Scientist: The target is a plasmid stabilization system protein from bacteria, and the binder is an 89-residue minibinder.
Target sequence: MSPRRRLVFRPGARAEIREARGWYEARVAGLGRRFLADLDATMTHIVERPEMYQAIADSSGDRRALLRRFPYSVVYRVTSAEIVVLACLHHRQDLDAWRPPAR
Starting binder: MSKINEKIVKELKKIYKKLKKKVEEDLDYLDLYQEIKTLIFNVKDEESPESIIEQLKEVIKNAKKLDTKDKKLLKEIIKLLKKFIKKLS

Predicted starting complex, target first:
Amino acid sequence: MSPRRRLVFRPGARAEIREARGWYEARVAGLGRRFLADLDATMTHIVERPEMYQAIADSSGDRRALLRRFPYSVVYRVTSAEIVVLACLHHRQDLDAWRPPAR
Amino acid sequence: MSKINEKIVKELKKIYKKLKKKVEEDLDYLDLYQEIKTLIFNVKDEESPESIIEQLKEVIKNAKKLDTKDKKLLKEIIKLLKKFIKKLS
Repeated sequence: MSPRRRLVFRPGARAEIREARGWYEARVAGLGRRFLADLDATMTHIVERPEMYQAIADSSGDRRALLRRFPYSVVYRVTSAEIVVLACLHHRQDLDAWRPPAR
Repeated sequence: MSKINEKIVKELKKIYKKLKKKVEEDLDYLDLYQEIKTLIFNVKDEESPESIIEQLKEVIKNAKKLDTKDKKLLKEIIKLLKKFIKKLS
């Protein structure tokens, strides 16, 4: 039985999702909707099995879930009470430049 | 899963479907949509009514903070979640 955790989005992650959706929709009508559907499927996996995705090296246990159809990753953190969505990053963004928010 | 939990999940799935469509037009609903989806998952296996009530209260608290264009759906969701708390109390 998986521990029950509430889901929290950091404002930066929301902004990144909005930006990505807008970028795809500007390219092809309907593509932003497909991006959101892929994100939604990934979020389901994160909630149901939060510890199945790889931890990011040199983070305090932050994890990265890759979307299946789009070159984006959801960066998230698992605590005893929460799953915290920290970021939604394009794969061309340098992950070494990404830094987790201060505690 | 208890019979009351099954009824709650059924009603939450109706709201989930409305929110899934709403997020397409208004991303301000994204957090609430994902919170409702997570709540459905959590309620399925939860044996403690107190734990479910706590989660419902947190979702209501977060929903009241939303600054969104369409408050009608938001009010509908809050009313439903409060009804579940009453049933579980």
What does the site look like?

Colleague: It combines the target's first loop (Met1 to Arg5), the strand after it (Arg6 to Phe9) and helix residues between Arg14 and Thr44. Arginines make much of it positive. Ile17, Leu36 and Leu39 add greasy patches, and Asp40 is a negative spot. The binder's helix 2 covers most of this, helped by the end of helix 1. Nobody has checked any of this at the bench: the structures and every effect we discuss are model predictions.

Scientist: The first mutant has Lys37 to Arg and Ser51 to Asn. Lys37, on helix 2, pairs with target Asp40 and hydrogen-bonds to Thr44. Ser51, on helix 3, has no steady contact. What happens?

Colleague: The modelled interaction gets much weaker, so the start remains the best design so far. Arg37 keeps the Asp40 salt bridge and the Thr44 bond, but loses a bond to Asp40's backbone. The binder also shifts, and Asn42 loses its bond to Arg5's backbone. Arginine's bulkier head may fit less well here, though Asn51 came along too.

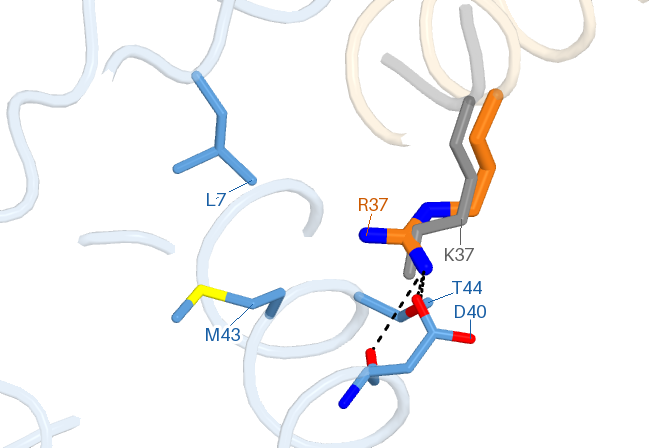
Close-up of binder mutation Lys37 to Arg, with the old side chain gray, the new one orange, and target residues Leu7, Asp40, Met43 and Thr44 blue. These views use one predicted model apiece and draw its polar contacts as dashes; some don't hold up in repeat predictions, and the text doesn't count them.

Scientist: Next, Leu27 to Ile with Glu47 to Gln. Leu27, at the start of helix 2, packs against target Arg18, Arg21 and Leu36. Glu47, in the following loop, touches nothing steadily.

Colleague: This pair is predicted to be helpful, and both mutations are carried forward. Ile27 now packs on Arg14, Arg18 and Leu36, while Gln47 reaches Pro3. Elsewhere, Leu30 gains Phe9 and Glu35 gains a salt bridge with Arg6. Ile27 is still greasy, which probably suits Leu36, but the two mutations can't be credited separately.

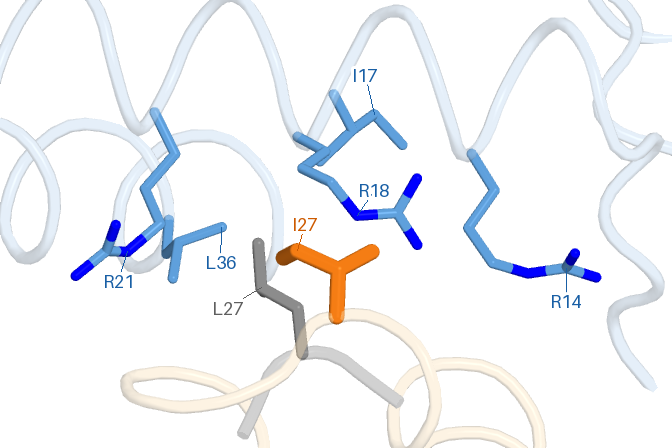
Close-up of binder mutation Leu27 to Ile, with target residues Arg14, Ile17, Arg18, Arg21 and Leu36.

Scientist: What about Leu30 to Arg plus Ser51 to Gly? Leu30 sits mid-interface on helix 2, against target Phe9 and Ile17. Ser51 only grazes Pro3.

Colleague: By the score it is far inferior, and the best design so far stands. The model no longer places the binder reliably, so there are no new contacts to read. A likely reason is that a charged side chain is a poor match for Phe9 and Ile17, especially among so many target arginines.

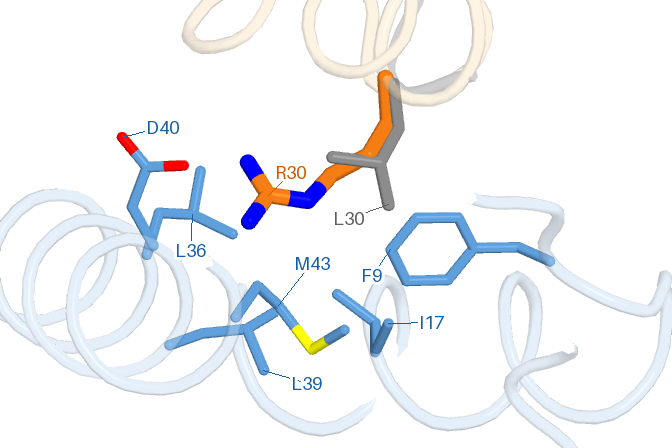
Close-up of binder mutation Leu30 to Arg, with target residues Phe9, Ile17, Leu36, Leu39, Asp40 and Met43.

Scientist: Then a milder change there: Leu30 to Met, with Asn42 to Ile. Asn42, near the end of helix 2, packs on target Pro3 and Arg4 and hydrogen-bonds to Arg4's backbone.

Colleague: Predicted to be very harmful, and not kept. Again the placement is too uncertain to interpret. Met30 is still greasy, whereas Ile42 cannot make the side-chain hydrogen bond that Asn42 made. That loss may matter, but the pair doesn't show which mutation does the damage.

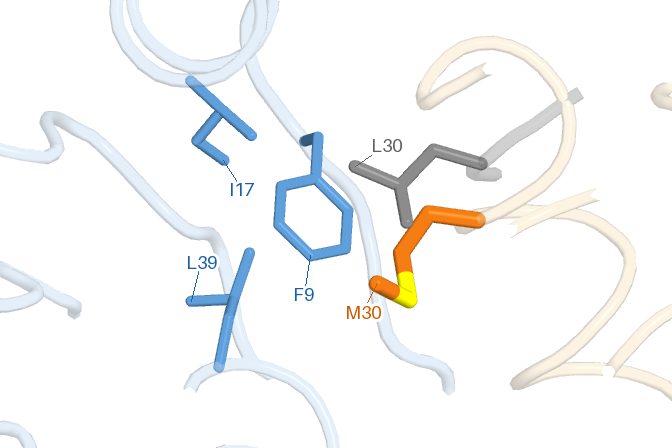
Close-up of binder mutation Leu30 to Met, with target residues Phe9, Ile17 and Leu39.

Scientist: Here Lys37 to Arg returns, now with Glu24 to Ile. Glu24, late in helix 1, packs on target Arg33, and its backbone hydrogen-bonds to Arg21. Lys37 still holds Asp40 and Thr44.

Colleague: The modelled interaction weakens greatly, and the best design so far is unchanged. Yet Ile24 keeps both of Glu24's contacts, and Arg37 keeps its own while adding Met43 and a bond to Asp40's backbone. The contacts don't explain the drop.

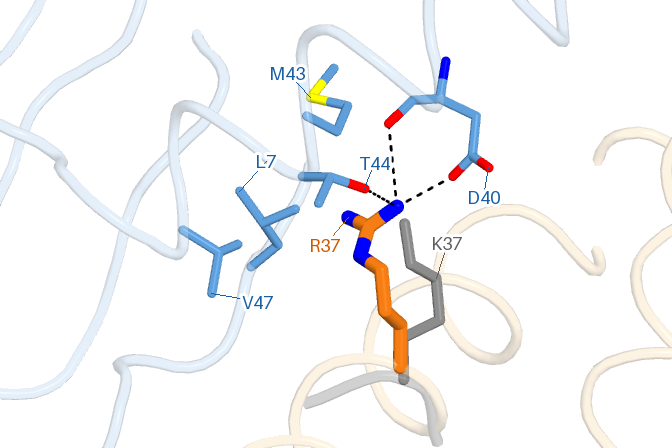
Close-up of binder mutation Lys37 to Arg, with target residues Leu7, Asp40, Met43, Thr44 and Val47.

Scientist: Now a triple mutant: Glu24 to Trp, Asn42 to Leu and Glu58 to Phe. Glu24 and Asn42 have the roles just described, and Glu58, on helix 3, lies against target Arg6.

Colleague: Far inferior by the score, so none of the three is kept. The model can't settle on a binding arrangement. All three replace polar or charged side chains with greasy ones beside arginines, which plausibly costs favorable pairing, but no single one can be blamed.

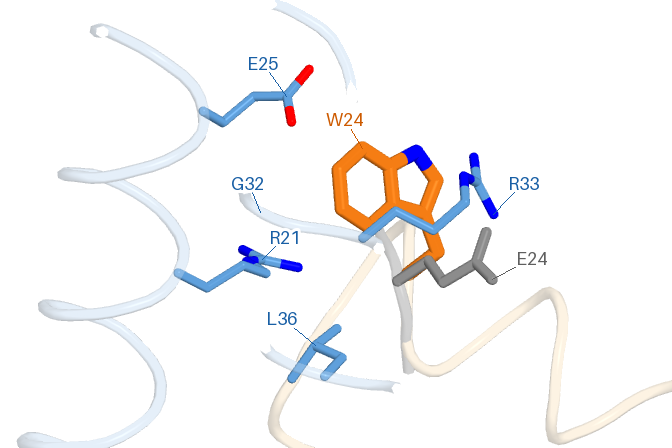
Close-up of binder mutation Glu24 to Trp, with target residues Arg21, Gly32, Arg33 and Leu36, and Glu25 also drawn.

Scientist: Lys37 to Ile, together with Ser51 to Ala? Lys37 has its salt bridge to target Asp40 and its bond to Thr44, and Ser51 just brushes Pro3.

Colleague: It is predicted to be severely harmful, leaving the best design so far in place. No dependable contacts remain to describe. Isoleucine has neither a charge for Asp40 nor a polar group for Thr44, which is the likelier source of trouble, though Ala51 isn't ruled out.

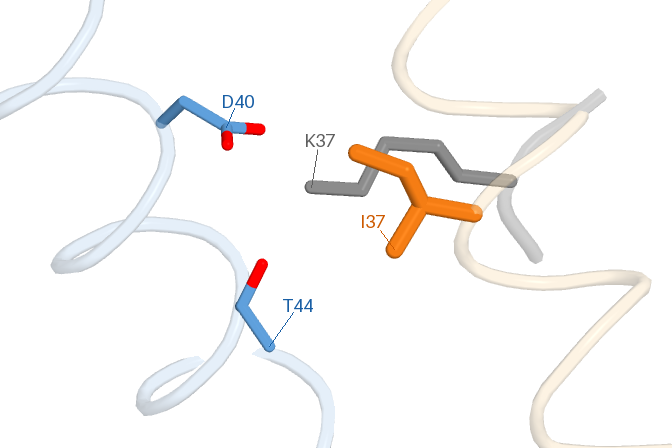
Close-up of binder mutation Lys37 to Ile, with target residues Asp40 and Thr44.

Scientist: Another triple: Tyr16 to Asn, Tyr33 to Glu and Glu35 to Asp. Tyr16, on helix 1, has no steady contact. On helix 2, Tyr33 packs on and hydrogen-bonds to target Asp40, and Glu35 pairs with Arg6.

Colleague: The modelled interaction becomes much weaker, and nothing is carried forward. The binder settles into a different arrangement, in which Glu33 contacts nothing steadily and Asp35 pairs with Arg14 instead of Arg6. A negative Glu33 would probably be repelled by Asp40, but the three changes can't be untangled.

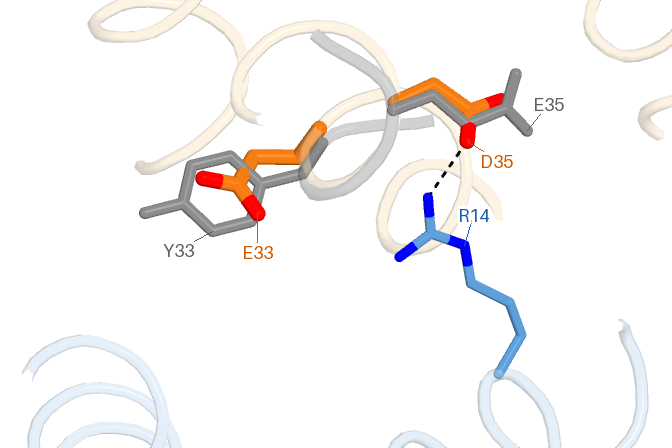
Close-up of binder mutations Glu35 to Asp and Tyr33 to Glu, the old binder laid onto the new pose, with target residue Arg14.

Scientist: Consider Asp31 to Ala with Gln34 to Lys, both on helix 2. Asp31 pairs with target Arg14, packs on Phe9 and bonds to its backbone. Gln34 packs on Leu7, Phe9 and Met43 and hydrogen-bonds to Asp40.

Colleague: That mutant is far inferior by the score and is dropped. Ala31 keeps only the Phe9 packing. Lys34 forms a salt bridge with Asp40, but Lys37 loses its own there. Losing the negative charge opposite Arg14 may be costly, and the new lysine seems to take over a partner already in use.

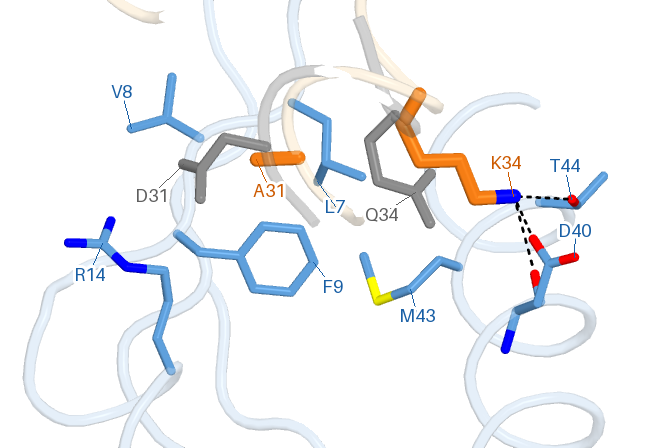
Close-up of binder mutations Gln34 to Lys and Asp31 to Ala, with target residues Leu7, Val8, Phe9, Arg14, Asp40, Met43 and Thr44.

Scientist: The same two positions, changed differently: Asp31 to Glu and Gln34 to His, plus Phe41 to Gln. Phe41, further along helix 2, packs on target Arg4.

Colleague: The trio is predicted to be helpful and becomes the best design so far. Glu31 keeps every contact Asp31 had. His34 keeps the Asp40 bond and gains Thr44 while losing Phe9, and Gln41 stays on Arg4. Glu24 also gains a salt bridge with Arg33, though Tyr33 lets go of Asp40. Keeping the negative charge at 31 probably helps, but the gain belongs to the three together.

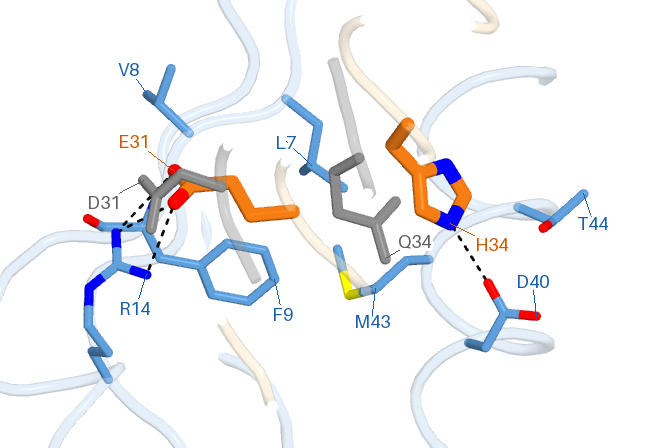
Close-up of binder mutations Gln34 to His and Asp31 to Glu, with target residues Leu7, Val8, Phe9, Arg14, Asp40, Met43 and Thr44.

Scientist: From that design, Glu24 to Asp and Thr38 to Ile. Glu24 now pairs with target Arg33 and packs on it and Ala37. Thr38, on helix 2, packs on Arg4.

Colleague: The modelled interaction gets weaker, though not drastically, and the mutant is set aside. Asp24 still touches Arg33 but loses the salt bridge and Ala37, perhaps because its side chain is shorter. Ile38 keeps Arg4 and adds Val47, so its share of the result is unclear.

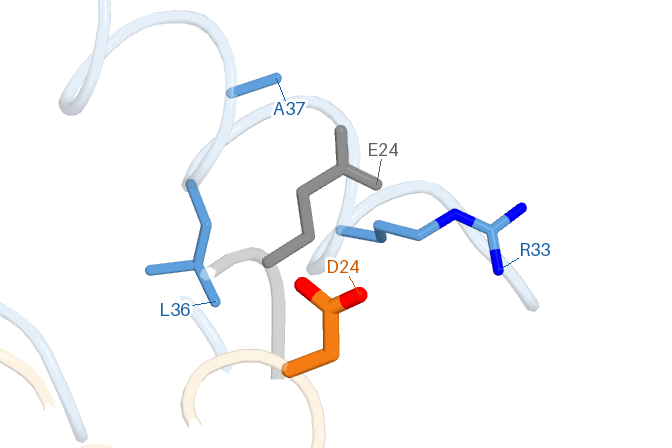
Close-up of binder mutation Glu24 to Asp, with target residues Arg33, Leu36 and Ala37.

Scientist: And Asp28 to Asn with Glu35 to Asp? Asp28, early in helix 2, pairs with both target Arg14 and Arg18, while Glu35 pairs with Arg6.

Colleague: Predicted to be strongly harmful, so the best design so far holds. Asn28 keeps just a hydrogen bond to Arg18, whereas Asp35 retains the Arg6 salt bridge. The likelier cause is the lost charge at 28, between two arginines.

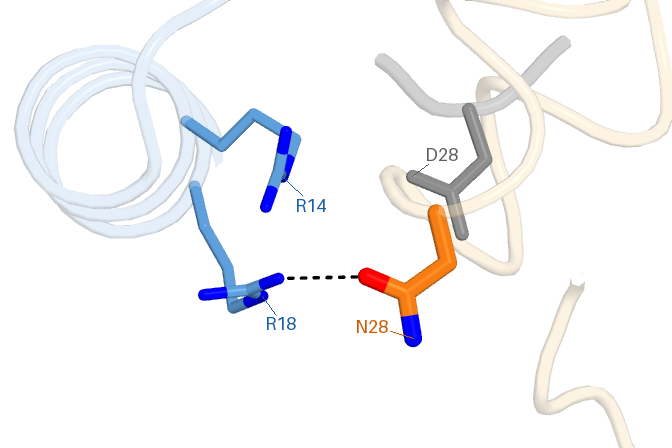
Close-up of binder mutation Asp28 to Asn, with target residues Arg14 and Arg18.

Scientist: Asn42 to Asp comes with Gln47 to Thr. Asn42 still packs on target Pro3 and Arg4 and bonds to Arg4's backbone. Gln47 packs on Pro3 and bonds to Met1's backbone.

Colleague: Much inferior by the score, and rejected. Asp42 gains a salt bridge with Arg4, but loses Pro3 and the backbone bond. Thr47 has no steady contact, possibly because it is too short to reach. The new charge pair evidently doesn't make up for the rest.

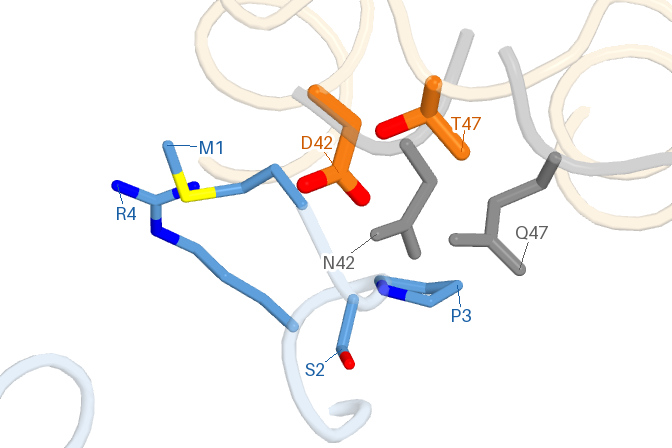
Close-up of binder mutations Asn42 to Asp and Gln47 to Thr, with target residues Met1, Ser2, Pro3 and Arg4.

Scientist: What do Ser51 to Ile and Lys65 to Ile do? Both residues are on helix 3, and neither has a steady target contact.

Colleague: The modelled interaction gets stronger, and both mutations join the best design so far. Ile51 packs on Pro3, a sensible greasy match, while Ile65 still touches nothing on the target. Gln55 also gains a bond to Arg4's backbone. Ile51 looks the likelier contributor, but it wasn't tested alone.

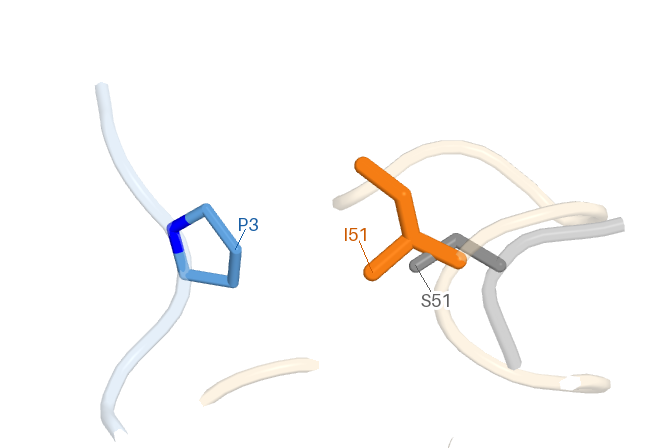
Close-up of binder mutation Ser51 to Ile, with target residue Pro3.

Scientist: Back to the end of helix 1: Val23 to Lys and Glu24 to Asp. Val23 packs on target Asp40. Glu24 pairs with Arg33, packs on it and Ala37, and bonds to Arg21 through its backbone.

Colleague: This one is predicted to be very harmful and goes no further. The binder's placement becomes unreliable, so the contacts can't explain why. Lys23 could in principle attract Asp40, but any such benefit doesn't rescue the pair.

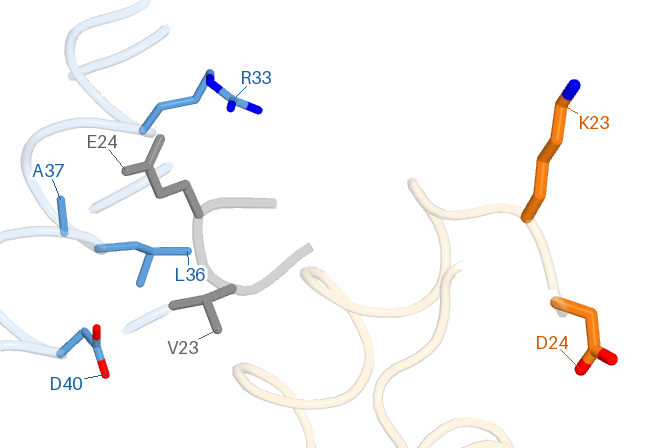
Close-up of binder mutations Glu24 to Asp and Val23 to Lys, the variant laid onto the earlier design's pose, with target residues Arg33, Leu36, Ala37 and Asp40.

Scientist: Glu35 to Gln with Gln55 to Asn: Glu35 has its salt bridge to target Arg6, and Gln55 bonds to Arg4's backbone. Does that matter?

Colleague: Hardly: the pair is predicted to be harmless, about level with the best design so far, which is kept. Gln35 still packs on Arg6 and bonds to Leu7's backbone, while Asn55 loses its steady contact. Gains and losses may roughly cancel.

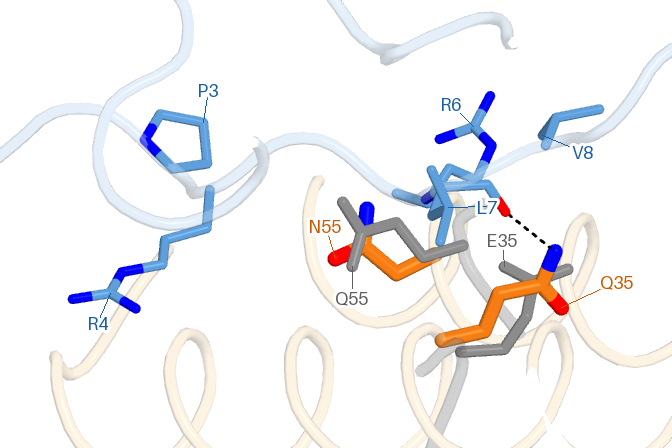
Close-up of binder mutations Glu35 to Gln and Gln55 to Asn, with target residues Pro3, Arg4, Arg6, Leu7 and Val8.

Scientist: So which design finishes on top?

Colleague: The one carrying Leu27 to Ile, Glu47 to Gln, Asp31 to Glu, Gln34 to His, Phe41 to Gln, Ser51 to Ile and Lys65 to Ile. It is predicted to be far superior to the start.
Final binder: MSKINEKIVKELKKIYKKLKKKVEEDIDYLELYHEIKTLIQNVKDEQSPEIIIEQLKEVIKNAKILDTKDKKLLKEIIKLLKKFIKKLS

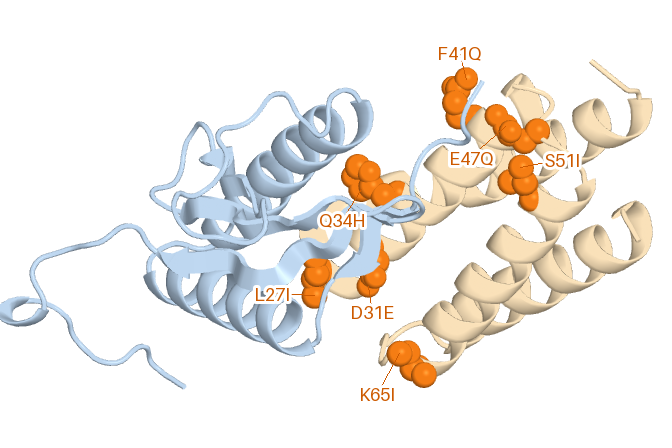
The whole final complex, with the target pale blue, the binder pale orange, and the side chains that differ from the start shown as orange spheres.

Scientist: What does this target want from a binder?

Colleague: The predictions favor negative side chains facing its arginines: Glu24 toward Arg33, Asp28 toward Arg14 and Arg18, and Glu31 toward Arg14. Position 35 looks more forgiving, since neutral Gln was tolerated beside Arg6. Around Asp40, they favor Lys37 and a hydrogen-bonding residue at 34, such as His. Greasy residues suit 27 and 30, near Phe9 and Ile17, and Ile51 suits Pro3. Asn42 and Gln47 serve the first loop.

Scientist: And what should be avoided?

Colleague: Removing the charge at 28 or 31, putting a charge at 30, or replacing Lys37, where even Arg fared badly twice. Asn42 also looks hard to replace: Ile, Leu and Asp all came with large losses. Since mutations always came in groups, these are leanings, not proof about single residues.